The starting design was a 115-residue nanobody (VHH) directed at a bacterial tRNA 5-carboxymethoxyuridine methyltransferase. It had no well-defined position on that target, so none of its contacts could be described with confidence. All structures and binding effects here were computed rather than measured, and they may be mistaken.

The target, possibly a single domain of the enzyme: MNFDKYAKEWDNEARINRASLIVEEIKKAIPLDKSYSAMEFGCGTGLISFNLQNEFKRITLVDASEGMIEVVNSKINRYKVDNMKAKKLDIFKEPLKEKYDVIYTSMVLHHIEDTKKIVKIFYDYLNEGGYLCIVDLNTEDGSFHASEKDFHGHNGFDQEEFKKILMSTGFKKTESKTFFEDKKNMAGKDIEYSLFILKGEK

The starting nanobody: EVQLVESGGGLVQAGESLRLSCAASGSIYGILSMGWYRQPPGKQREGVAAIFADDSTLYAESVKGRFAISKANAKNTVYLQMNSLRPEDTAVYYCKVVGVFKIYWGQGTQVTVSS

Computed backbone of the complex, before any changes:
Amino acid sequence: MNFDKYAKEWDNEARINRASLIVEEIKKAIPLDKSYSAMEFGCGTGLISFNLQNEFKRITLVDASEGMIEVVNSKINRYKVDNMKAKKLDIFKEPLKEKYDVIYTSMVLHHIEDTKKIVKIFYDYLNEGGYLCIVDLNTEDGSFHASEKDFHGHNGFDQEEFKKILMSTGFKKTESKTFFEDKKNMAGKDIEYSLFILKGEK
Amino acid sequence: EVQLVESGGGLVQAGESLRLSCAASGSIYGILSMGWYRQPPGKQREGVAAIFADDSTLYAESVKGRFAISKANAKNTVYLQMNSLRPEDTAVYYCKVVGVFKIYWGQGTQVTVSS
Repeated sequence: MNFDKYAKEWDNEARINRASLIVEEIKKAIPLDKSYSAMEFGCGTGLISFNLQNEFKRITLVDASEGMIEVVNSKINRYKVDNMKAKKLDIFKEPLKEKYDVIYTSMVLHHIEDTKKIVKIFYDYLNEGGYLCIVDLNTEDGSFHASEKDFHGHNGFDQEEFKKILMSTGFKKTESKTFFEDKKNMAGKDIEYSLFILKGEK
Repeated sequence: EVQLVESGGGLVQAGESLRLSCAASGSIYGILSMGWYRQPPGKQREGVAAIFADDSTLYAESVKGRFAISKANAKNTVYLQMNSLRPEDTAVYYCKVVGVFKIYWGQGTQVTVSS
């Protein structure tokens, strides 16, 4: 067996599998309605939204990285997905031009220093009765990002504190749970981490 | 929504051959790889063979030279030709498809090789 080639395919599969598990939790957390418009904040290469494509009327995928947006646009074109569009946007510098029924974000907010500010931005861009869904890291000791030289984000979140931020912003019916645990190999050590899902309604 | 359906399992004698098939019941966006896993009695599931979009293949050491994986892209179907079967090949065989956005697993088909 060619270990090098097989190892690359295992890494790709792990990322795809995690995205699938995240998608299933998002589907459980919020009402799925094909009349809804949705926005993904920090879409990366689009794994989450492509798996939700059939659940909403349209999805706007937002990322600050031009390279990520180009990858997403290439996939939209290649696979002929007609209800998704990608937009390069730094949400702190440029306003969104529309509101959404659903905003979801996965594995992004721990890179954002000002949690309260980003949650307020999401609240303002939700329609009345709209839903925010957050998937991210539970609090950890910093080992998860130890190999990243320029990391300036959070070492994860306390779910109860994050729920308080949502409630103080105006969200109702806030609920959260841990749904995923795994190990990340870092310099020969397995580092345990876990993910939560948190929802709120405007 | 998309389901993988395995077929071709059964009971055979050592030295005989079987051909497994696995077909998707719907559309899968771009396929990165297709493959077969097996779970022998009382053991953990293990990889058997994989075929990638570029038609390159990987095989577990225990099946090299005896098993051959192939695919029919137009039918979203993967095959496993199993020659020179041995009692230790007895297992439930599972199909796996890695799509660009989702991984799919079949429900499994029993292969039993008697001596």

Residues are numbered sequentially along each chain, without an antibody numbering scheme. Every mutation was made in the binder, and each variant was built from the running best and compared with it.

Variant S56G+K102G gave a loss in predicted affinity. It removed a small hydroxyl side chain from CDR2 and a long, positively charged one from CDR3. Neither the starting design nor the variant could be placed reliably, so contacts could not explain the loss. Glycine may have made the loops more flexible and costlier to order, or one of the side chains may have been useful. The starting design remained the running best.

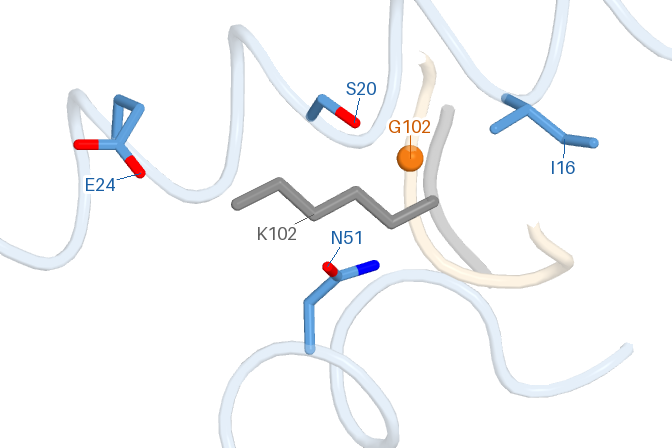
K102G is shown near target I16, S20, E24 and N51, with the old side chain in gray, the new residue in orange and the target's residues in blue. Throughout, dashed lines are the polar contacts of just the one model drawn; the text follows the consensus of the predictions, so the two can differ.

The D55G+S56T variant was modelled as neither stronger nor weaker than the running best. In CDR2, it removed a negative charge and added a methyl group to the neighboring serine. The binder's placement stayed uncertain, and neither mutation was kept.

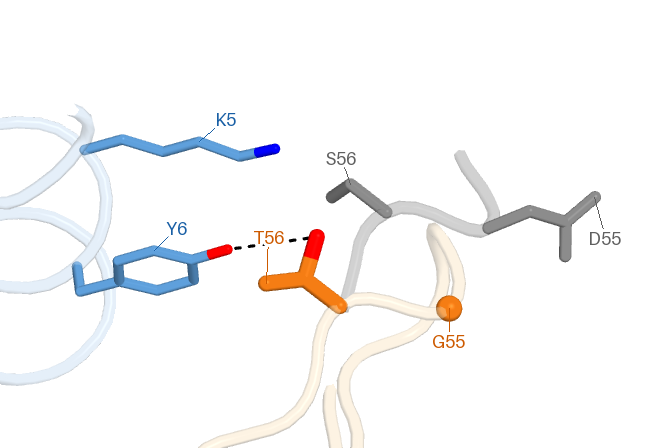
D55G and S56T are shown with target K5 and Y6.

V100A+F101W, in CDR3, was predicted to strengthen binding, and the nanobody now took up a definite position. Binder A100 rested against target Y79, while W101 lay against target F50, N51 and Y79 and made a backbone hydrogen bond to N51. The broad ring of tryptophan plausibly suited this aromatic patch, and a smaller neighbor may have given it room, although the two effects could not be separated. This variant became the running best.

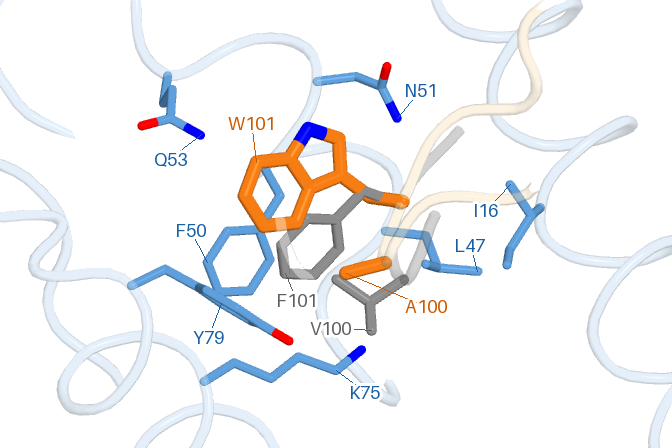
V100A and F101W are shown with target residues including L47, F50, N51 and Y79.

Taken together, L32V+S33D+G99W+K102I appeared in the model to disfavor binding strongly. Beforehand, these residues had made only light contacts: binder L32 and G99 with target I16, S33 with target E13, and K102 with target I16, S20 and N51. Afterward, the binder no longer had a dependable placement. An aspartate in CDR1 may have been repelled by target E13, and a tryptophan in place of glycine may have crowded CDR3, but no single mutation could be blamed. The variant was dropped.

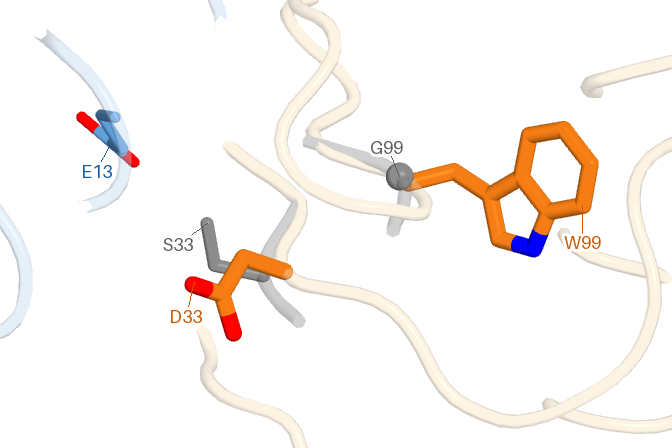
S33D and G99W are shown with target E13, with the variant laid onto the earlier design's pose.

For G30R+S33P+A100K+K102L, the prediction was a much looser binder than the running best. In CDR1, G30 had grazed target Y79 and S33 had grazed target E13. In CDR3, A100 had sat against target Y79, with K102 skimming the nearby helical surface. The variant again lacked a clear pose. A long, charged lysine may have fitted poorly where alanine met the aromatic ring, and proline may have strained CDR1. None of these mutations was carried forward.

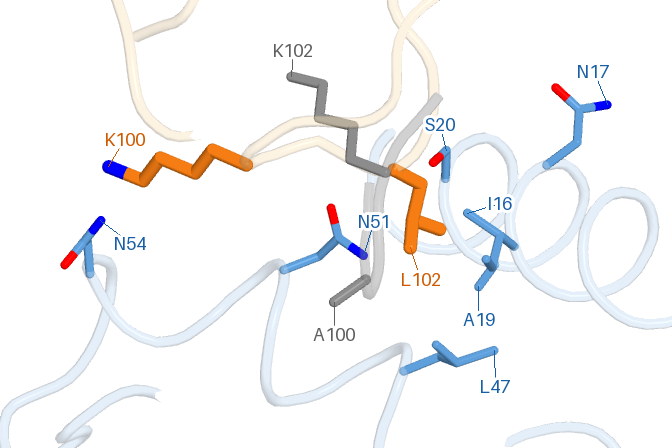
A100K and K102L are shown on the earlier design's pose, near target residues including I16, S20, L47 and N51.

Variant L58M+V98W came out at parity in predicted affinity, although the pose shifted. In CDR2, L58 had leaned on target Y6, whereas methionine met target M1 and F3. In CDR3, V98 had contacted target E13, and tryptophan spread across target D4, A7, N12, E13 and I16. Binder A50 also gained target F3, but binder F52 left target E9 and binder I103 left target N17. The new packing seemingly just compensated for the old, and the running best was unchanged.

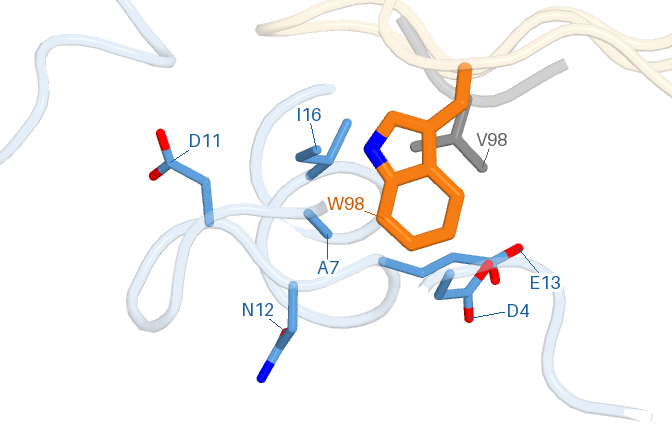
V98W is shown with target D4, A7, D11, N12, E13 and I16.

The K96N+A100W+W101H+K102N variant was computed to be by far the weaker binder. These CDR3 mutations removed the lysine that had formed a salt bridge with target E13, put a bulky ring where alanine had met target Y79, shrank the tryptophan on the aromatic patch and shortened the lightly engaged K102. No reliable pose remained. Disturbing both a charge pair and the aromatic packing was a likely cause, and the variant was set aside.

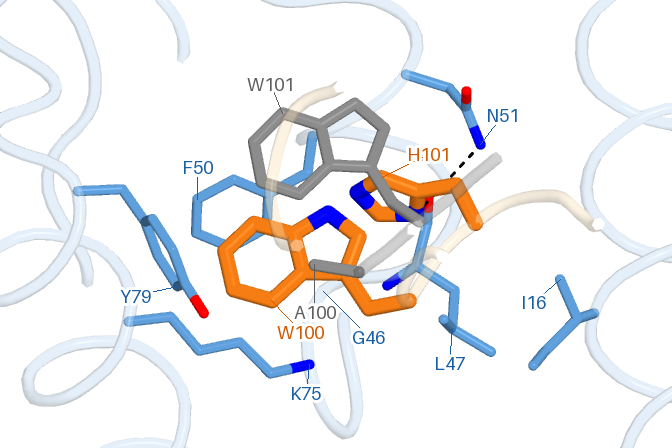
A100W and W101H are shown with target residues including L47, F50, N51 and Y79.

S33K was expected to strengthen binding. The CDR1 serine had only just reached target E13, whereas the longer, positively charged lysine formed a salt bridge with it. Because the mutation came alone, the gain could be assigned to it. A preference for positive charge beside this glutamate would also fit the poor showing of the earlier variants containing S33D and S33P. S33K joined V100A+F101W in the running best.

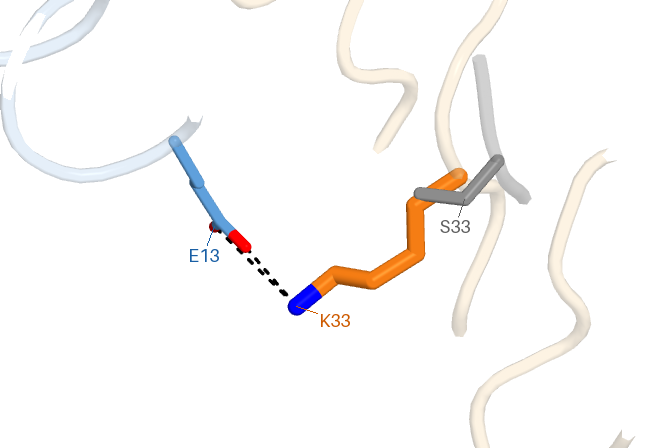
S33K is shown with target E13.

As a pair, K102S+I103L appeared to disfavor binding in the prediction. The local CDR3 contacts did not explain this: serine brushed target I16, S20 and N51 as lysine had, and leucine lay against target I16 and N17 as isoleucine had. Over in CDR2, however, binder D54 lost its salt bridge to target K5. That indirect change, or the missing lysine charge, may have mattered. The pair was not kept.

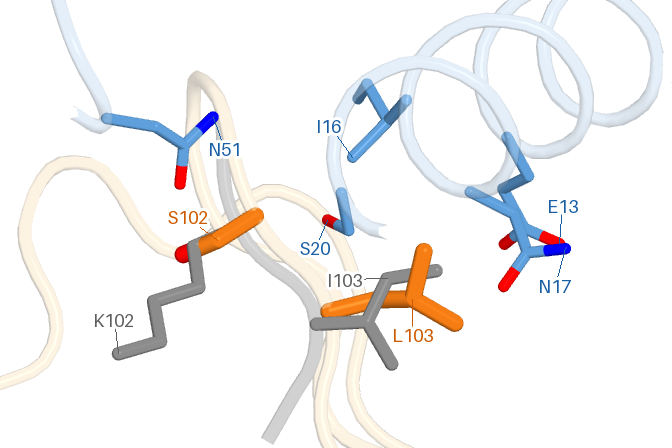
K102S and I103L are shown with target E13, I16, N17, S20 and N51.

With A50H, the modelled binder was on par with the running best. The CDR2 alanine had made no consistent contact, and the larger histidine only grazed target W10. So light a touch apparently added little, and the running best stayed as it was.

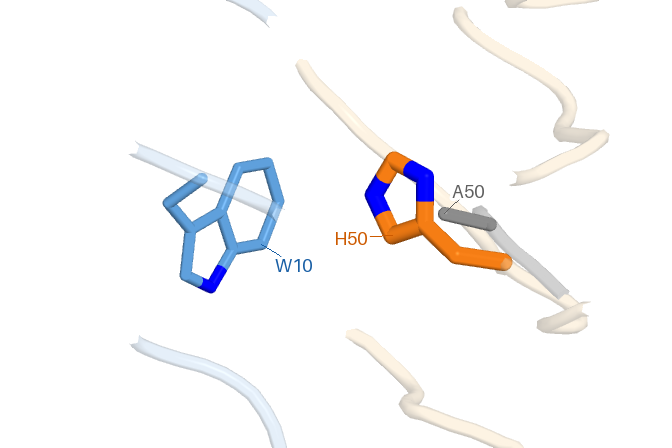
A50H is shown with target W10.

Variant L32P+A50H+S56G+I103L brought a gain in predicted affinity. In CDR1, proline gave up the leucine's faint contacts with target E9 and I16. In CDR2, H50 now settled against target W10, while glycine at position 56 retained only a trace of the serine's packing with target Y6. In CDR3, L103 preserved the contacts with target I16 and N17.

A50H had been neutral alone, and I103L had belonged to a losing pair, so a mutation's earlier showing was an incomplete guide. Perhaps the proline and glycine adjusted the loops enough for histidine to meet the target's indole ring, but no variant isolated that effect. All four mutations entered the running best.

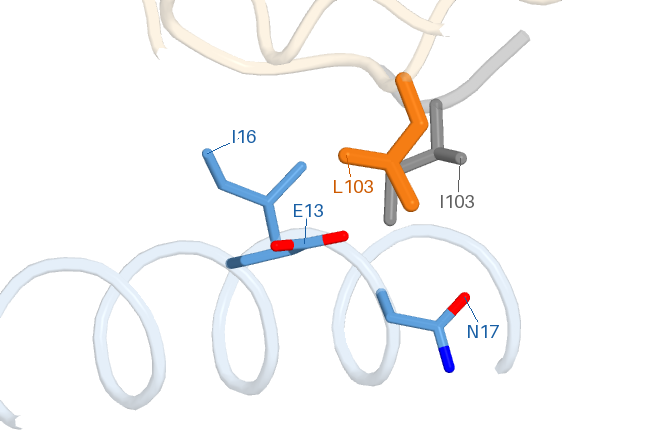
I103L is shown with target E13, I16 and N17.

The Y29W+G30I+D54Y+G56V variant was predicted to be the weaker binder, despite added packing. In CDR1, W29 pressed against target R78 and Y79, which tyrosine had only skimmed, and I30 just reached target R78, where glycine had made no lasting contact. In CDR2, V56 sat more firmly on target Y6 than glycine had, and binder L103 picked up target E13. Against this, D54Y exchanged a salt bridge with target K5 for no stable contact. The aspartate may have been worth more than the extra hydrophobic surface. The running best stood.

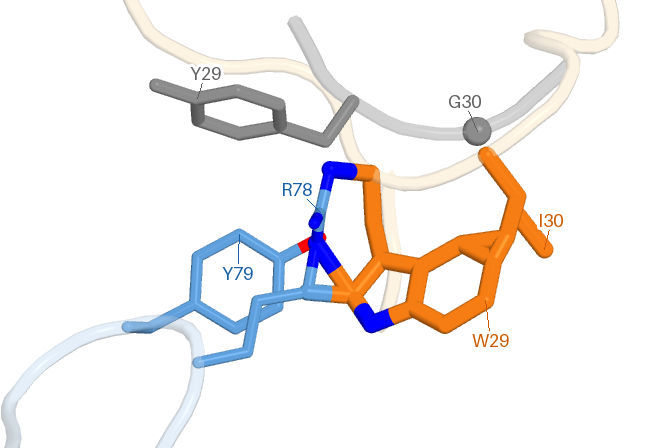
Y29W and G30I are shown with target R78 and Y79.

A53K+V98E was expected to leave binding about unchanged. Lysine in CDR2 lost the alanine's slight contact with target E9. In CDR3, valine had rested on target E13, while glutamate hydrogen-bonded to target N12 and lay against target I16, but also brought its negative charge close to E13. Elsewhere, binder L58 gained target F3 and binder L103 gained target E13. Repulsion may have cancelled the benefit of the new contacts, and neither mutation was retained.

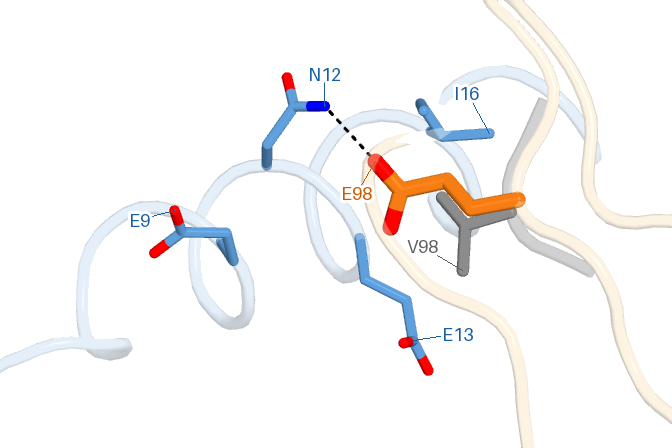
V98E is shown with target E9, N12, E13 and I16.

Taken together, Y29K+L58V appeared to favor binding in the model. In CDR1, lysine kept the tyrosine's glancing contact with target R78 and lost the one with target Y79. In CDR2, leucine had hardly reached target W10, whereas valine fitted against target Y6. Binder L103 also gained packing with target E13. The compact valine may have suited this aromatic surface, while the contacts offered no clear reason for lysine to help. Neither was tested alone, and both passed into the running best.

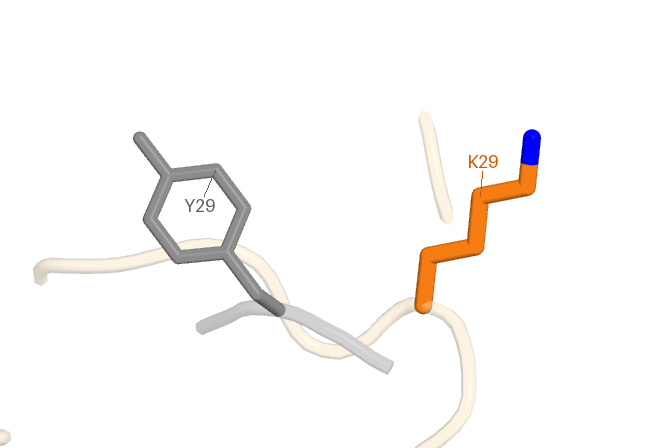
Y29K is shown with the old binder laid onto the new pose and no target residue close enough to be drawn.

For K33R+G56N+K102R+L103V, the computed outcome was a far looser binder than the running best. Binder K33 had lain along target W10 and E13 and formed a salt bridge with E13, but arginine paired with target E9 instead. R102 traded the lysine's light contacts with target I16 and N51 for a position near the like-charged target K27. V103 held on to target I16 and N17 but lost E13.

Binder N56 packed against and hydrogen-bonded to target Y6, which glycine had only brushed, yet binder D54 lost those same interactions. A new hydrogen bond from binder K29 to the backbone of target Y79 was evidently not enough to compensate. The redirected salt bridge and the charge repulsion were plausible causes, a reminder that arginine differs from lysine in reach and shape. The variant was discarded.

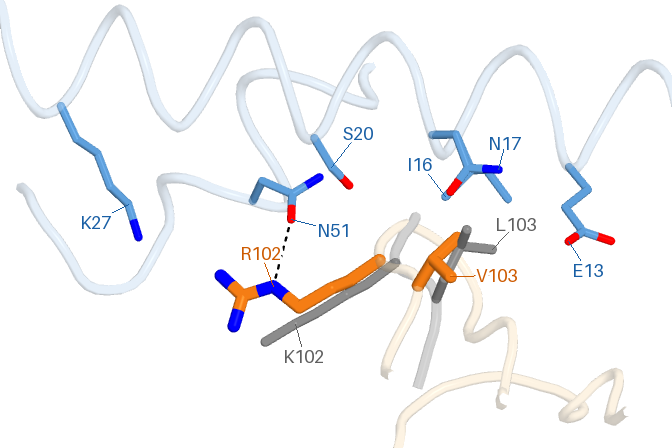
K102R and L103V are shown with target E13, I16, N17, S20, K27 and N51.

The overall best design therefore carried Y29K+L32P+S33K+A50H+S56G+L58V+V100A+F101W+I103L. It was predicted to bind far better than the starting nanobody, through a confidently modelled interface.

Its sequence: EVQLVESGGGLVQAGESLRLSCAASGSIKGIPKMGWYRQPPGKQREGVAHIFADDGTVYAESVKGRFAISKANAKNTVYLQMNSLRPEDTAVYYCKVVGAWKLYWGQGTQVTVSS

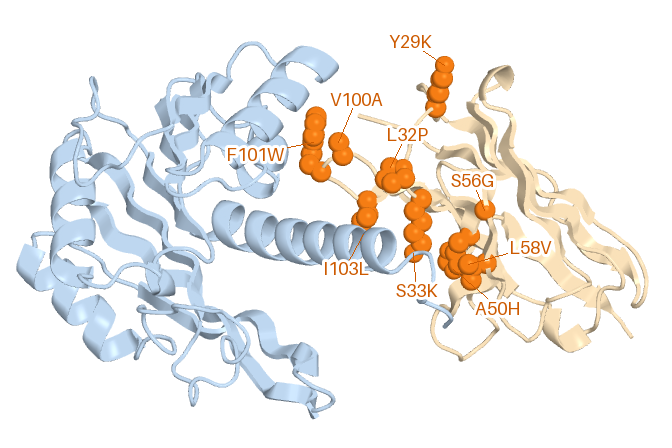
The whole final complex is shown with the target in pale blue, the binder in pale orange and the side chains that differ from the start as orange spheres.

The predictions favored a binder that engaged three parts of this target. At target E13, they favored lysines at binder positions 33 and 96 for salt bridges, with S33K the only gain traced to a single mutation. Aliphatic side chains at 98 and 103 packed around the same glutamate, the latter extending to target I16 and N17. On the patch formed by target L47, F50, N51 and Y79, they favored a large aromatic residue, W101, beside a small one, A100. Around target Y6, E9 and W10, they favored the CDR2 rings of H50 and F52, a compact V58 and an aspartate at 54, which hydrogen-bonded to target Y6 in the final design.

The predictions gave no reward for acidic residues near target E13, and they disfavored variants with bulky residues at binder positions 99 or 100 or without the polar contacts of D54. Every variant that replaced binder K102 also fared worse, although it was never changed alone and its contacts were light, so lysine remained the safer choice there. Overall, they favored keeping the charge pairs and the tryptophan's aromatic packing intact over adding bulk simply to touch more of the target.